Side-chain substitutions in a nanobody against a pseudouridine synthase

The target was a pseudouridine synthase from Bacillota, or possibly one domain of it, from an enzyme family that converts uridine in RNA to pseudouridine.

Target sequence: MKDLYYILMYNNLGNVKECKTLIKHGLIQVNGVVETNCKRKIQEEDVLIYQGKMLKSQPFHYLMLNKPQGYLCANKDEKEKCVVDLIDYPDCFCLGRLDRDTTGLLILTNDKSLKKLLLPQNHVEKTYLVETKERLNKEDQEAFKRGIIIDQKIQCLPAKLEIIDDYHGYVTIEEGKYHQIKKMFLSLKNEVVSLKRISFDEIFLDENLSEGMSRPLNKEERNKLIKKAAQY

Starting nanobody (VHH): QVQLVESGGGMVQPGGSLRLSCAASGFTFRLYGMSWVRRAPGKGPEWVSYIGNNGEKKLYADSVKGRFTISRDNAKNTLYLQMNSLKPEDTALYYCARIERRTYEMAYWGQGTQVTVSS

Backbone model:
């Protein structure tokens, strides 16, 4: 939590002195009430109003979205639906993009320091629930363990396939090559019917978060990502 | 052309209830957070409640917490405010406002709906 005047600075309303003056002159409402205490601690859920404008209560946002099918993990697109259309903070970027037809855990943030988690040399683990057209078998598990060659020449890192039943498994990878999981199953003469990301590093998709809905990461979730990014 | 049309106001005795509606058209309603704002005679605008674009995040002014409930129906392009346990202090002209996506300014297009709470 930050003091009210720091929050005004994050909203580009001036330097320390200028922001304190705005508050002392009664120009800022917190939760519908004029606030004159410059050091009032601002919680994420507090609503700040200045001259008819809702101010950002926090400088950084960290969101979990249960991504639905059919949305792009990209900047705005003239013709396609974008995941930023499903959140209140459209200036966030996707932390670990998902393909248009892939569903599940998507983290969005404006904290650029977390981009280190996306660097391929940092080997951040992601786990997906996969449904396949053909039966899964133990030979598939061994192929994942050895590292599957995709596009007939590109060697993937060792990965893990945990078979749940004949047509479902958990796939854990440490990289994010283009359409990697789909291409891995194509190399095994199989086809991905559905793909859902369940985890990114230590962050798991909230089972109570309905598809298409988002929520802020809780403090523990944020700290895990920040601590992980700080290691690189 | 952007339109917001408020309705559902009226006269009610203290302790009563009203349900306000805000019909939206001319823009993609589901992309915008929305707020209710009220203006009492002789006073400036007072923020009342906010709802996020998908209806999940809901926030309330301290003066109305526990008595008012904001909701939205994105299929019907309609914003709602259920007002219970009304007090004379709730007497005001109520407006819905669209929250602009990049500036976060509250934008108004309607005439508001009058709520009067008196004996």
């Amino acid at each position: 939590m930050k003091d009210l005047y720091y929050i005004l600075m994050y909203n580009n309303l001036g330097n320390v002195k200028e922001c304190k003056t705005l508050i002392k002159h009664g120009l800022i409402q917190v939760n519908g009430v004029v606030e004159t205490n410059c050091k009032r601690k601002i919680q994420e859920e507090d609503v700040l109003i200045y001259q008819g404008k809702m101010l950002k209560s926090q400088p950084f946002h960290y969101l979990m979205l249960n991504k639905p099918q059919g949305y792009l993990c990209a900047n705005k697109d003239e013709k396609e639906k974008c995941v930023v259309d499903l959140i209140d903070y459209p200036d966030c970027f996707c932390l670990g993009r998902l393909d248009r037809d892939t569903t599940g855990l998507l983290i969005l943030t404006n904290d650029k320091s977390l981009k280190k988690l996306l660097l391929p040399q940092n080997h951040v683990e992601k786990t997906y629930l996969v449904e396949t057209k053909e039966r899964l078998n133990k030979e598939d598990q061994e192929a994942f363990k050895r590292g599957i060659i995709i596009d007939q020449k590109i060697q993937c890192l060792p990965a893990k396939l945990e078979i749940i039943d004949d047509y479902h498994g958990y796939v854990t990878i440490e990289e994010g090559k283009y359409h990697q999981i789909k291409k891995m199953f194509l190399s095994l003469k199989n086809e991905v019917v559905s793909l859902k990301r369940i985890s990114f590093d230590e962050i798991f998709l909230d089972e109570n978060l309905s598809e298409g809905m988002s929520r802020p990461l809780n403090k523990e979730e944020r700290n895990k990502l920040i601590k992980k990014a700080a290691q690189y | 052309q952007v339109q917001l049309v408020e309705s559902g106001g009226g006269m009610v005795q203290p302790g009563g209830s009203l349900r306000l509606s805000c019909a939206a058209s001319g823009f993609t309603f589901r992309l915008y957070g929305m707020s209710w704002v009220r203006r009492a005679p002789g006073k400036g605008p007072e923020w009342v409640s906010y709802i996020g674009n998908n209806g999940e995040k809901k926030l309330y002014a301290d003066s109305v917490k526990g008595r008012f409930t904001i909701s939205r129906d994105n299929a019907k392009n309609t914003l709602y405010l259920q007002m219970n346990s009304l007090k004379p202090e709730d007497t005001a002209l109520y407006y819905c406002a669209r929250i602009e996506r990049r500036t976060y300014e509250m934008a108004y297009w309607g005439q508001g709906t009058q709520v009067t709470v008196s004996s």

The site consisted mostly of target loops, around Q29 to G32, E45 to K56 and I87 to P90, along with helical residues V84 to L86 and a strand from M213 to P216. Numbering is sequential along each chain and follows no antibody scheme. All structures and outcomes here were computed, so experiments might show something different. Each trial was built on and compared with the best design so far, called the parent.

Carrying G52I in CDR2, the binder was predicted to be far weaker than the starting design. Its glycine had only grazed target D88, and the variant could not be placed reliably on the target. A branched side chain may have lacked room there, or disfavored a backbone shape that glycine allows.

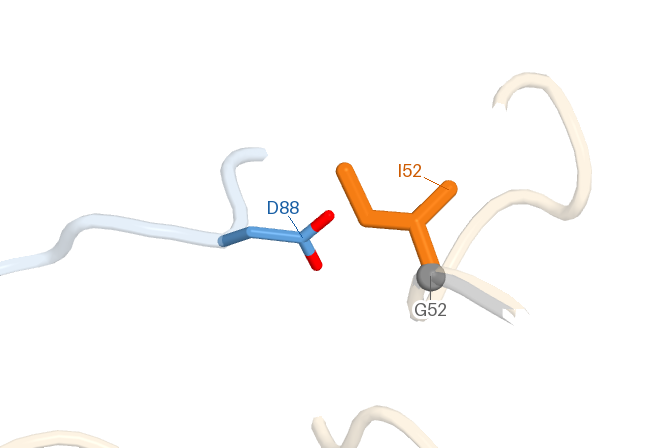
G52I laid onto the parent's pose near target D88, with the old residue gray, the new one orange and target residues blue. The close-ups each come from a single predicted structure, whose polar contacts are dashed; a bond that most other predictions lack is treated as absent in the text.

It would seem that E56V in CDR2 left predicted affinity about where it was. The glutamate had brushed target L209 and M213 to R215, while valine only brushed S214. Neither packed firmly, which may explain the indifference. Binder R101 gained a hydrogen bond to the backbone of target V84, but the parent stayed.

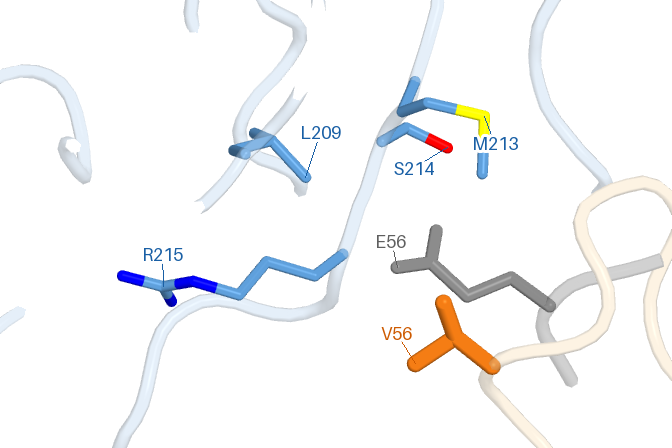
E56V beside target L209, M213, S214 and R215.

Together, N54Y in CDR2 and T103D in CDR3 pushed modelled binding sharply downward. Binder N54 had rested against target M213, and T103 had lightly touched target K53. With no dependable pose for the variant, neither the added bulk nor the new charge could be singled out.

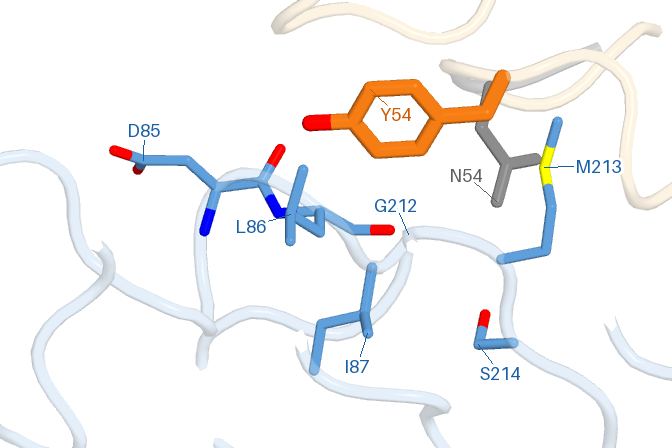
N54Y laid onto the parent's pose, with target D85 to I87 and G212 to S214.

With Y104M applied in CDR3, computed binding was reduced. The tyrosine had lain against target M54 and K56 and shared a backbone hydrogen bond with M54. The variant's placement was uncertain, but flexible methionine may have replaced the broad ring poorly.

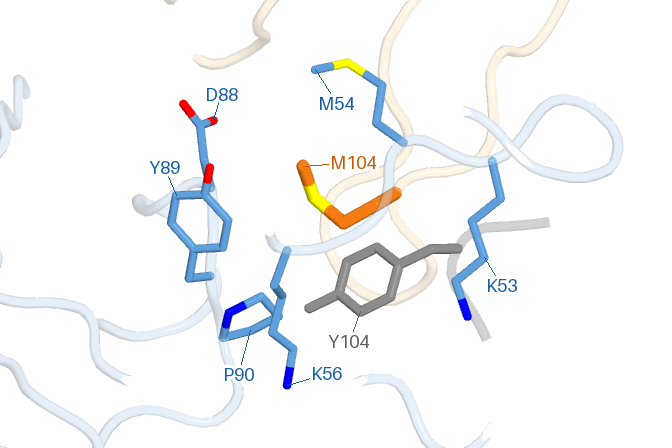
Y104M among target K53, M54, K56 and D88 to P90.

Carrying Y104V instead, the binder was expected to be far weaker than the parent, and no reliable pose emerged. Valine is short and branches next to the backbone, so it may have lost the tyrosine's reach toward target M54 and K56.

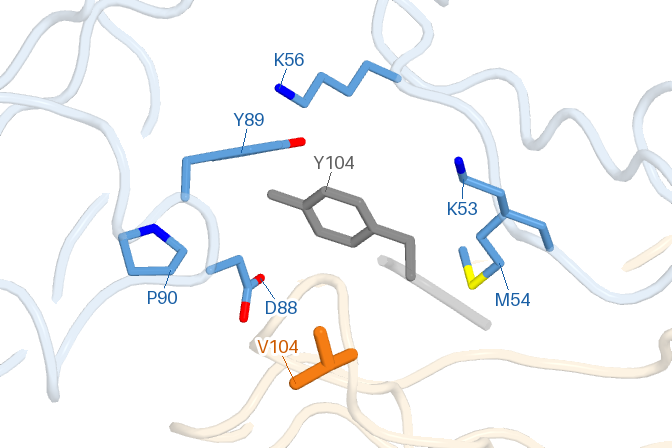
Y104V laid onto the parent's pose near target M54, K56 and Y89.

It would seem that Y50A, N54R and R101K together left predicted affinity far lower. In the parent, Y50 had packed against target M54 and hydrogen-bonded to D88, N54 had met target M213, and R101 had formed a salt bridge with target D85. Alanine removed a ring and its hydroxyl, arginine added bulk and charge, and lysine kept the charge in a different shape. The variant had no trustworthy pose, and any of the three could have contributed.

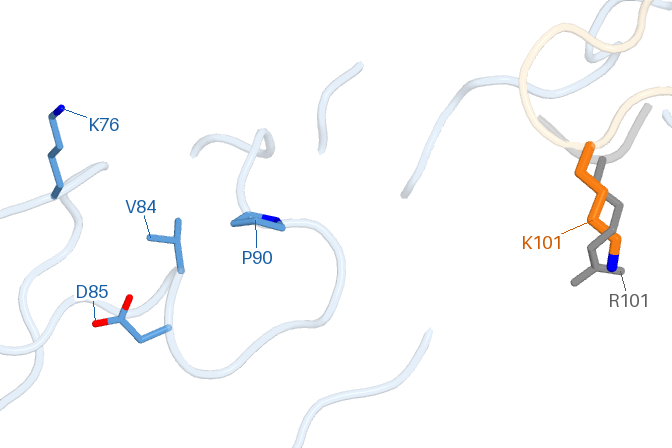
R101K with target K76, V84, D85 and P90.

Basically, E56Y pushed modelled binding upward. Where glutamate had skimmed the target strand, tyrosine packed against its R215 and P216. Binder N54 also gained a hydrogen bond to target S214, and binder R101 one to the backbone of target V84. That second bond had also appeared with E56V, to no benefit, so the closer fit along the strand was the likelier cause. This variant became the parent.

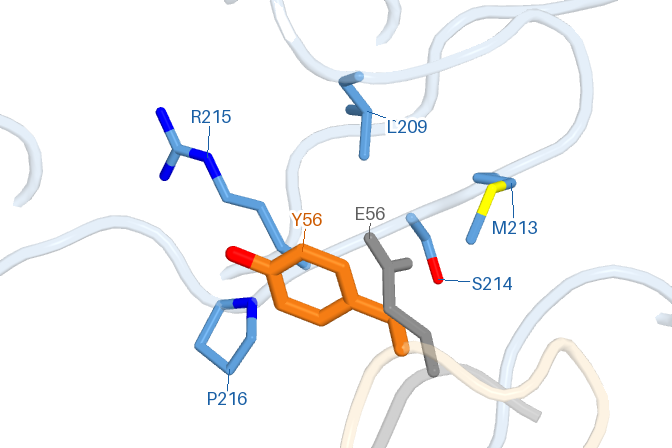
E56Y beside target L209 and M213 to P216.

With I99T applied in CDR3, predicted binding was greatly reduced. The isoleucine had made a nonpolar contact with target M54. The variant could not be positioned with confidence, but smaller, more polar threonine plausibly made a poor neighbor for methionine.

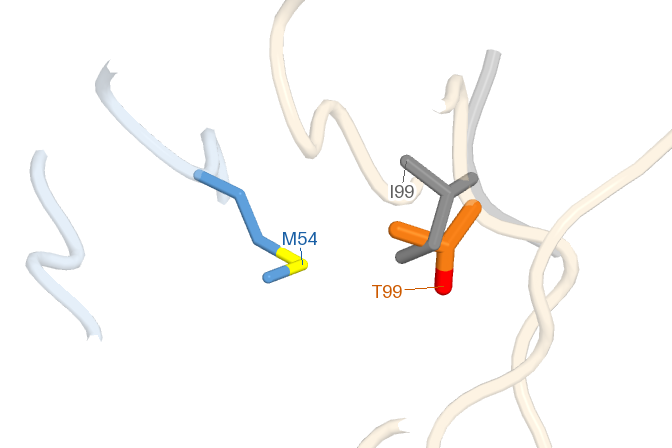
I99T laid onto the parent's pose next to target M54.

Carrying N54S, Y104R and E105V, the binder was predicted to be stronger than the parent. Like the asparagine before it, S54 lay against target M213 and hydrogen-bonded to S214, in this case to its backbone. Binder R104 gave up the tyrosine's packing on target M54 and K56, but kept the backbone pairing with M54, added another hydrogen bond to that backbone and reached target Y89. Arginine's length and polar tip may have supplied what methionine and valine could not. Binder V105 only grazed target G52 and K53, whereas glutamate had packed against K53.

Elsewhere, binder R30 met target M213 and binder R101 bonded to the backbone of target D85, while binder L31, P45 and Y50 lost contacts with target D85, Q29 and D88, respectively. No single substitution could take the credit, and all three were carried forward.

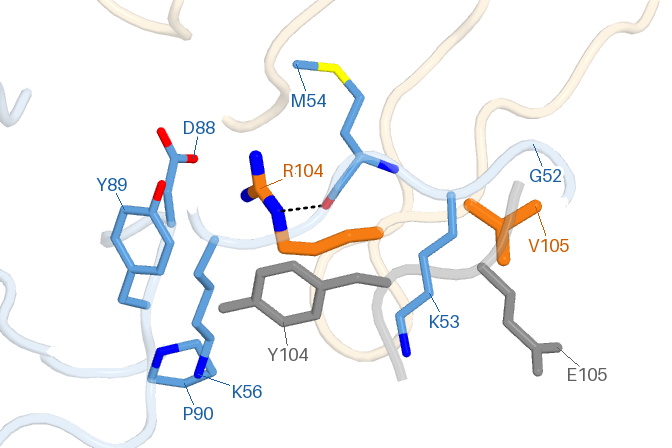
Y104R and E105V with target G52 to M54, K56 and D88 to P90.

It would seem that T103Y and M106S left computed affinity much lower. Binder T103 had hardly engaged target K53, but M106 had nestled against target I49, G52 and M54 and paired its backbone with that glycine. Serine would cover little of this nonpolar patch, although the uncertain pose and the accompanying tyrosine left the cause open.

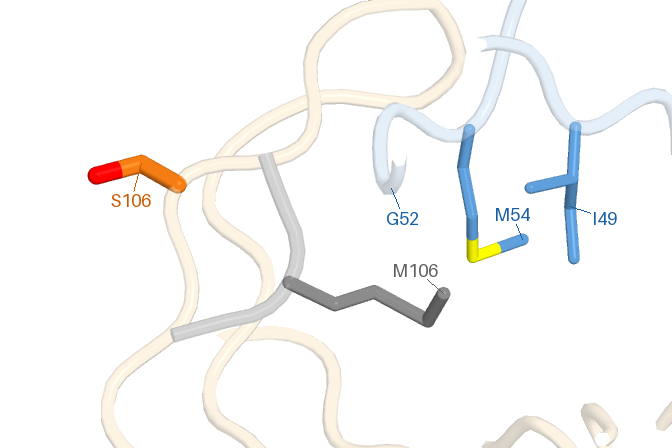
M106S laid onto the parent's pose beside target I49, G52 and M54.

Y56L pushed predicted binding downward. Leucine kept the contact with target R215 but lost P216, and a backbone hydrogen bond gained between binder D62 and target N31 did not compensate. A flat ring apparently suited this strand better than an aliphatic side chain.

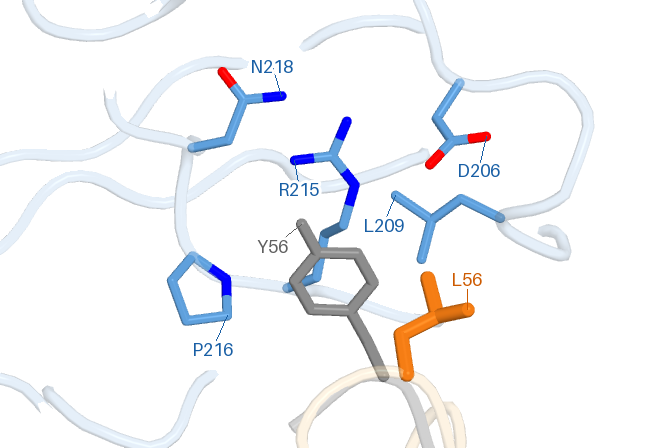
Y56L with target D206, L209, R215, P216 and N218.

With G33A in CDR1 and K57E in CDR2 applied, modelled binding was enhanced. The alanine, like the glycine, only brushed target D88. The lysine had scarcely reached target P216, whereas glutamate packed against it and hydrogen-bonded to target Y89, despite lying near the like charge of D88. Binder N53 gained packing and a backbone hydrogen bond with target D88, plus a bond to the backbone of target L86. These gains seemingly outweighed the contacts lost by binder R30 with target M213 and by binder L59 with target E45. Both substitutions entered the parent, their separate shares unknown.

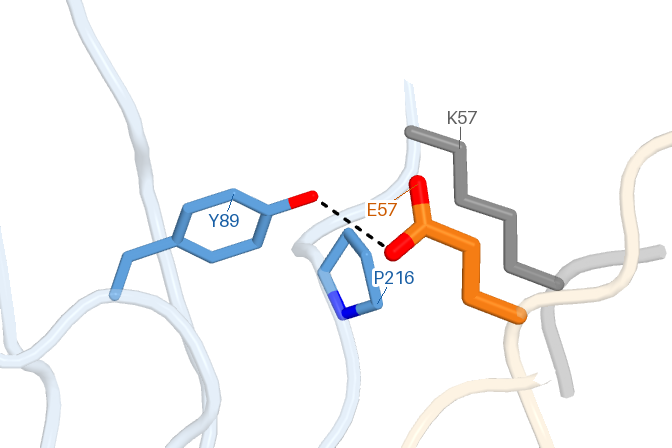
K57E beside target Y89 and P216.

Carrying N53E, the binder was expected to be far weaker than the parent. The asparagine's bonds to target L86 and D88 vanished, and glutamate found no lasting contact. Binder S54, E57 and R104 also lost packing against target M213, P216 and Y89, respectively, though binder W47 and L59 picked up target M54 and E45. A longer, negative side chain probably fitted badly beside target D88.

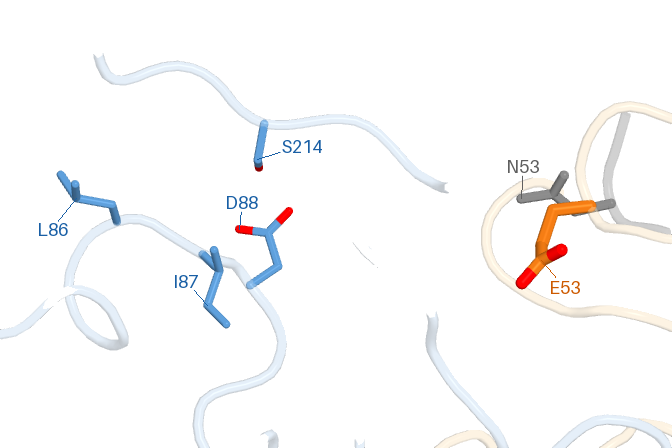
N53E with target L86, I87, D88 and S214.

It would seem that N53D, Y56R and M106G left predicted affinity far lower. Aspartate brought a negative charge where asparagine had met target D88, arginine brought a positive one where tyrosine had met target R215, and glycine removed the side chain lying against target I49. Each was a plausible liability, but they came together and gave no reliable pose.

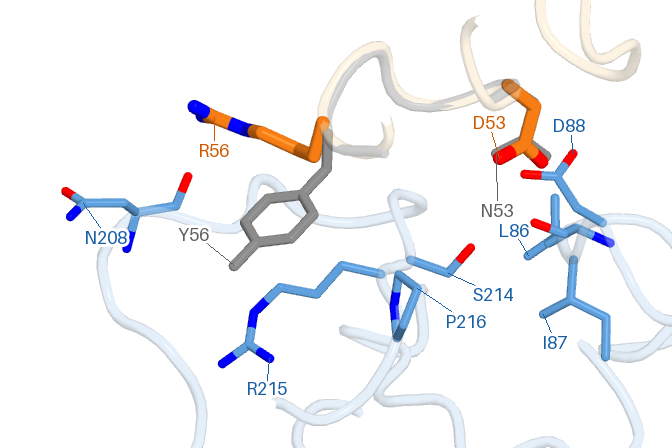
Y56R and N53D laid onto the parent's pose, with target L86 to D88 and S214 to P216.

Basically, S54F, Y56F and L59E pushed computed binding steeply downward. Phenylalanine replaced the small serine that had fitted against target M213 and S214, the ring on target R215 lost its hydroxyl, and a charge replaced the leucine on target V47. Crowding or lost nonpolar contact could have been responsible, but the variant's placement was too uncertain to tell.

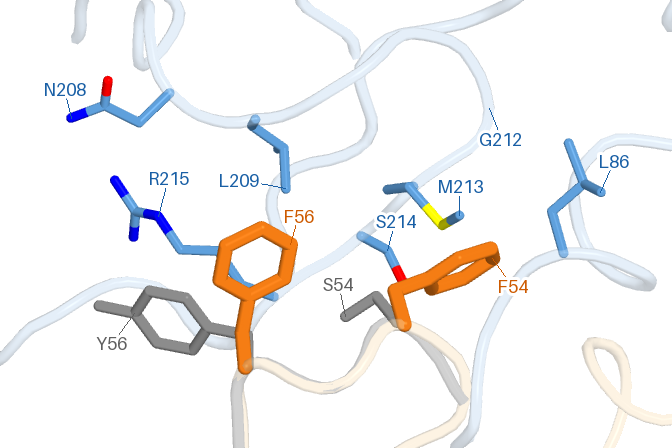
S54F and Y56F laid onto the parent's pose near target L86, L209 and G212 to R215.

With M106I applied, predicted binding was roughly maintained. Isoleucine preserved the packing against target I49 and G52 and the backbone bond to the latter, and also touched target M54. Binder L59 and V105 gained contacts with target E45 and K53, without evident benefit. Either sizeable nonpolar side chain seemed to serve, and the parent was retained.

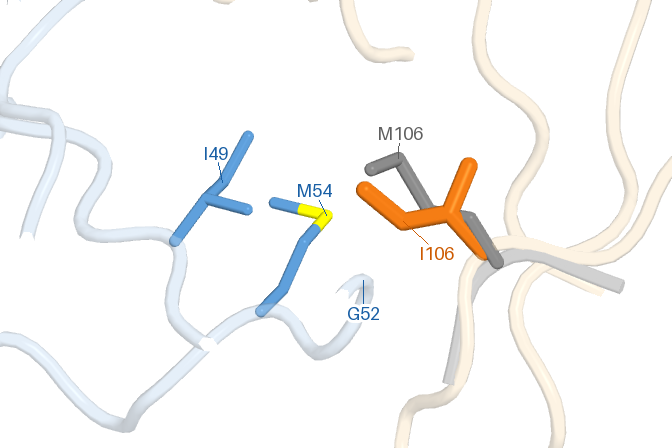
M106I beside target I49, G52 and M54.

The best design of the series carried G33A, N54S, E56Y, K57E, Y104R and E105V. It was predicted to bind far better than the start, with moderate confidence in its modelled interface.

Final sequence: QVQLVESGGGMVQPGGSLRLSCAASGFTFRLYAMSWVRRAPGKGPEWVSYIGNSGYEKLYADSVKGRFTISRDNAKNTLYLQMNSLKPEDTALYYCARIERRTRVMAYWGQGTQVTVSS

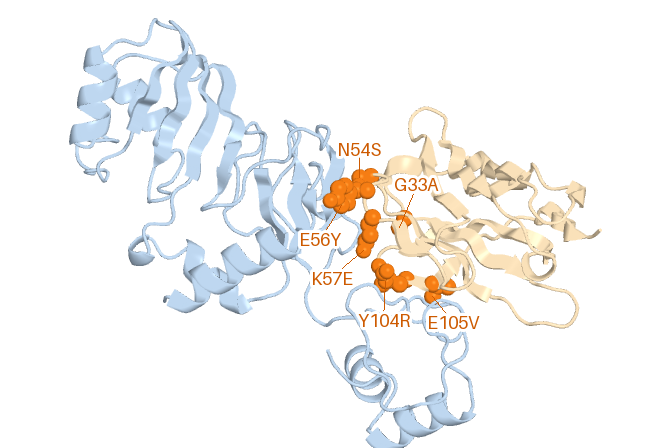
The whole final complex, with the target pale blue, the binder pale orange and side chains that differ from the start as orange spheres.

The predictions favored a binder whose CDR2 engaged both the target strand and the region around target D88. That meant glycine at binder position 52, asparagine at 53, a small polar residue at 54 and tyrosine at 56, with glutamate at 57 favored in company with alanine at 33. In CDR3 they favored isoleucine at 99 against target M54, arginine at 101 by target V84 and D85, and methionine or isoleucine at 106 against target I49. Position 104 appeared to suit a long side chain able to hydrogen-bond, either tyrosine or, alongside S54 and V105, arginine. Binder W47, Y50 and L59 covered the target's nonpolar V47, I49 and M54, while binder P45 and D62 supplied backbone bonds to target Q29 and N31, though none of these was varied alone.

The predictions disfavored isoleucine at binder position 52, glutamate at 53, a nonaromatic residue at 56, threonine at 99, and methionine or valine at 104. Large residues at 54 and very small ones at 106 also looked worth avoiding, although that evidence came only from combined substitutions.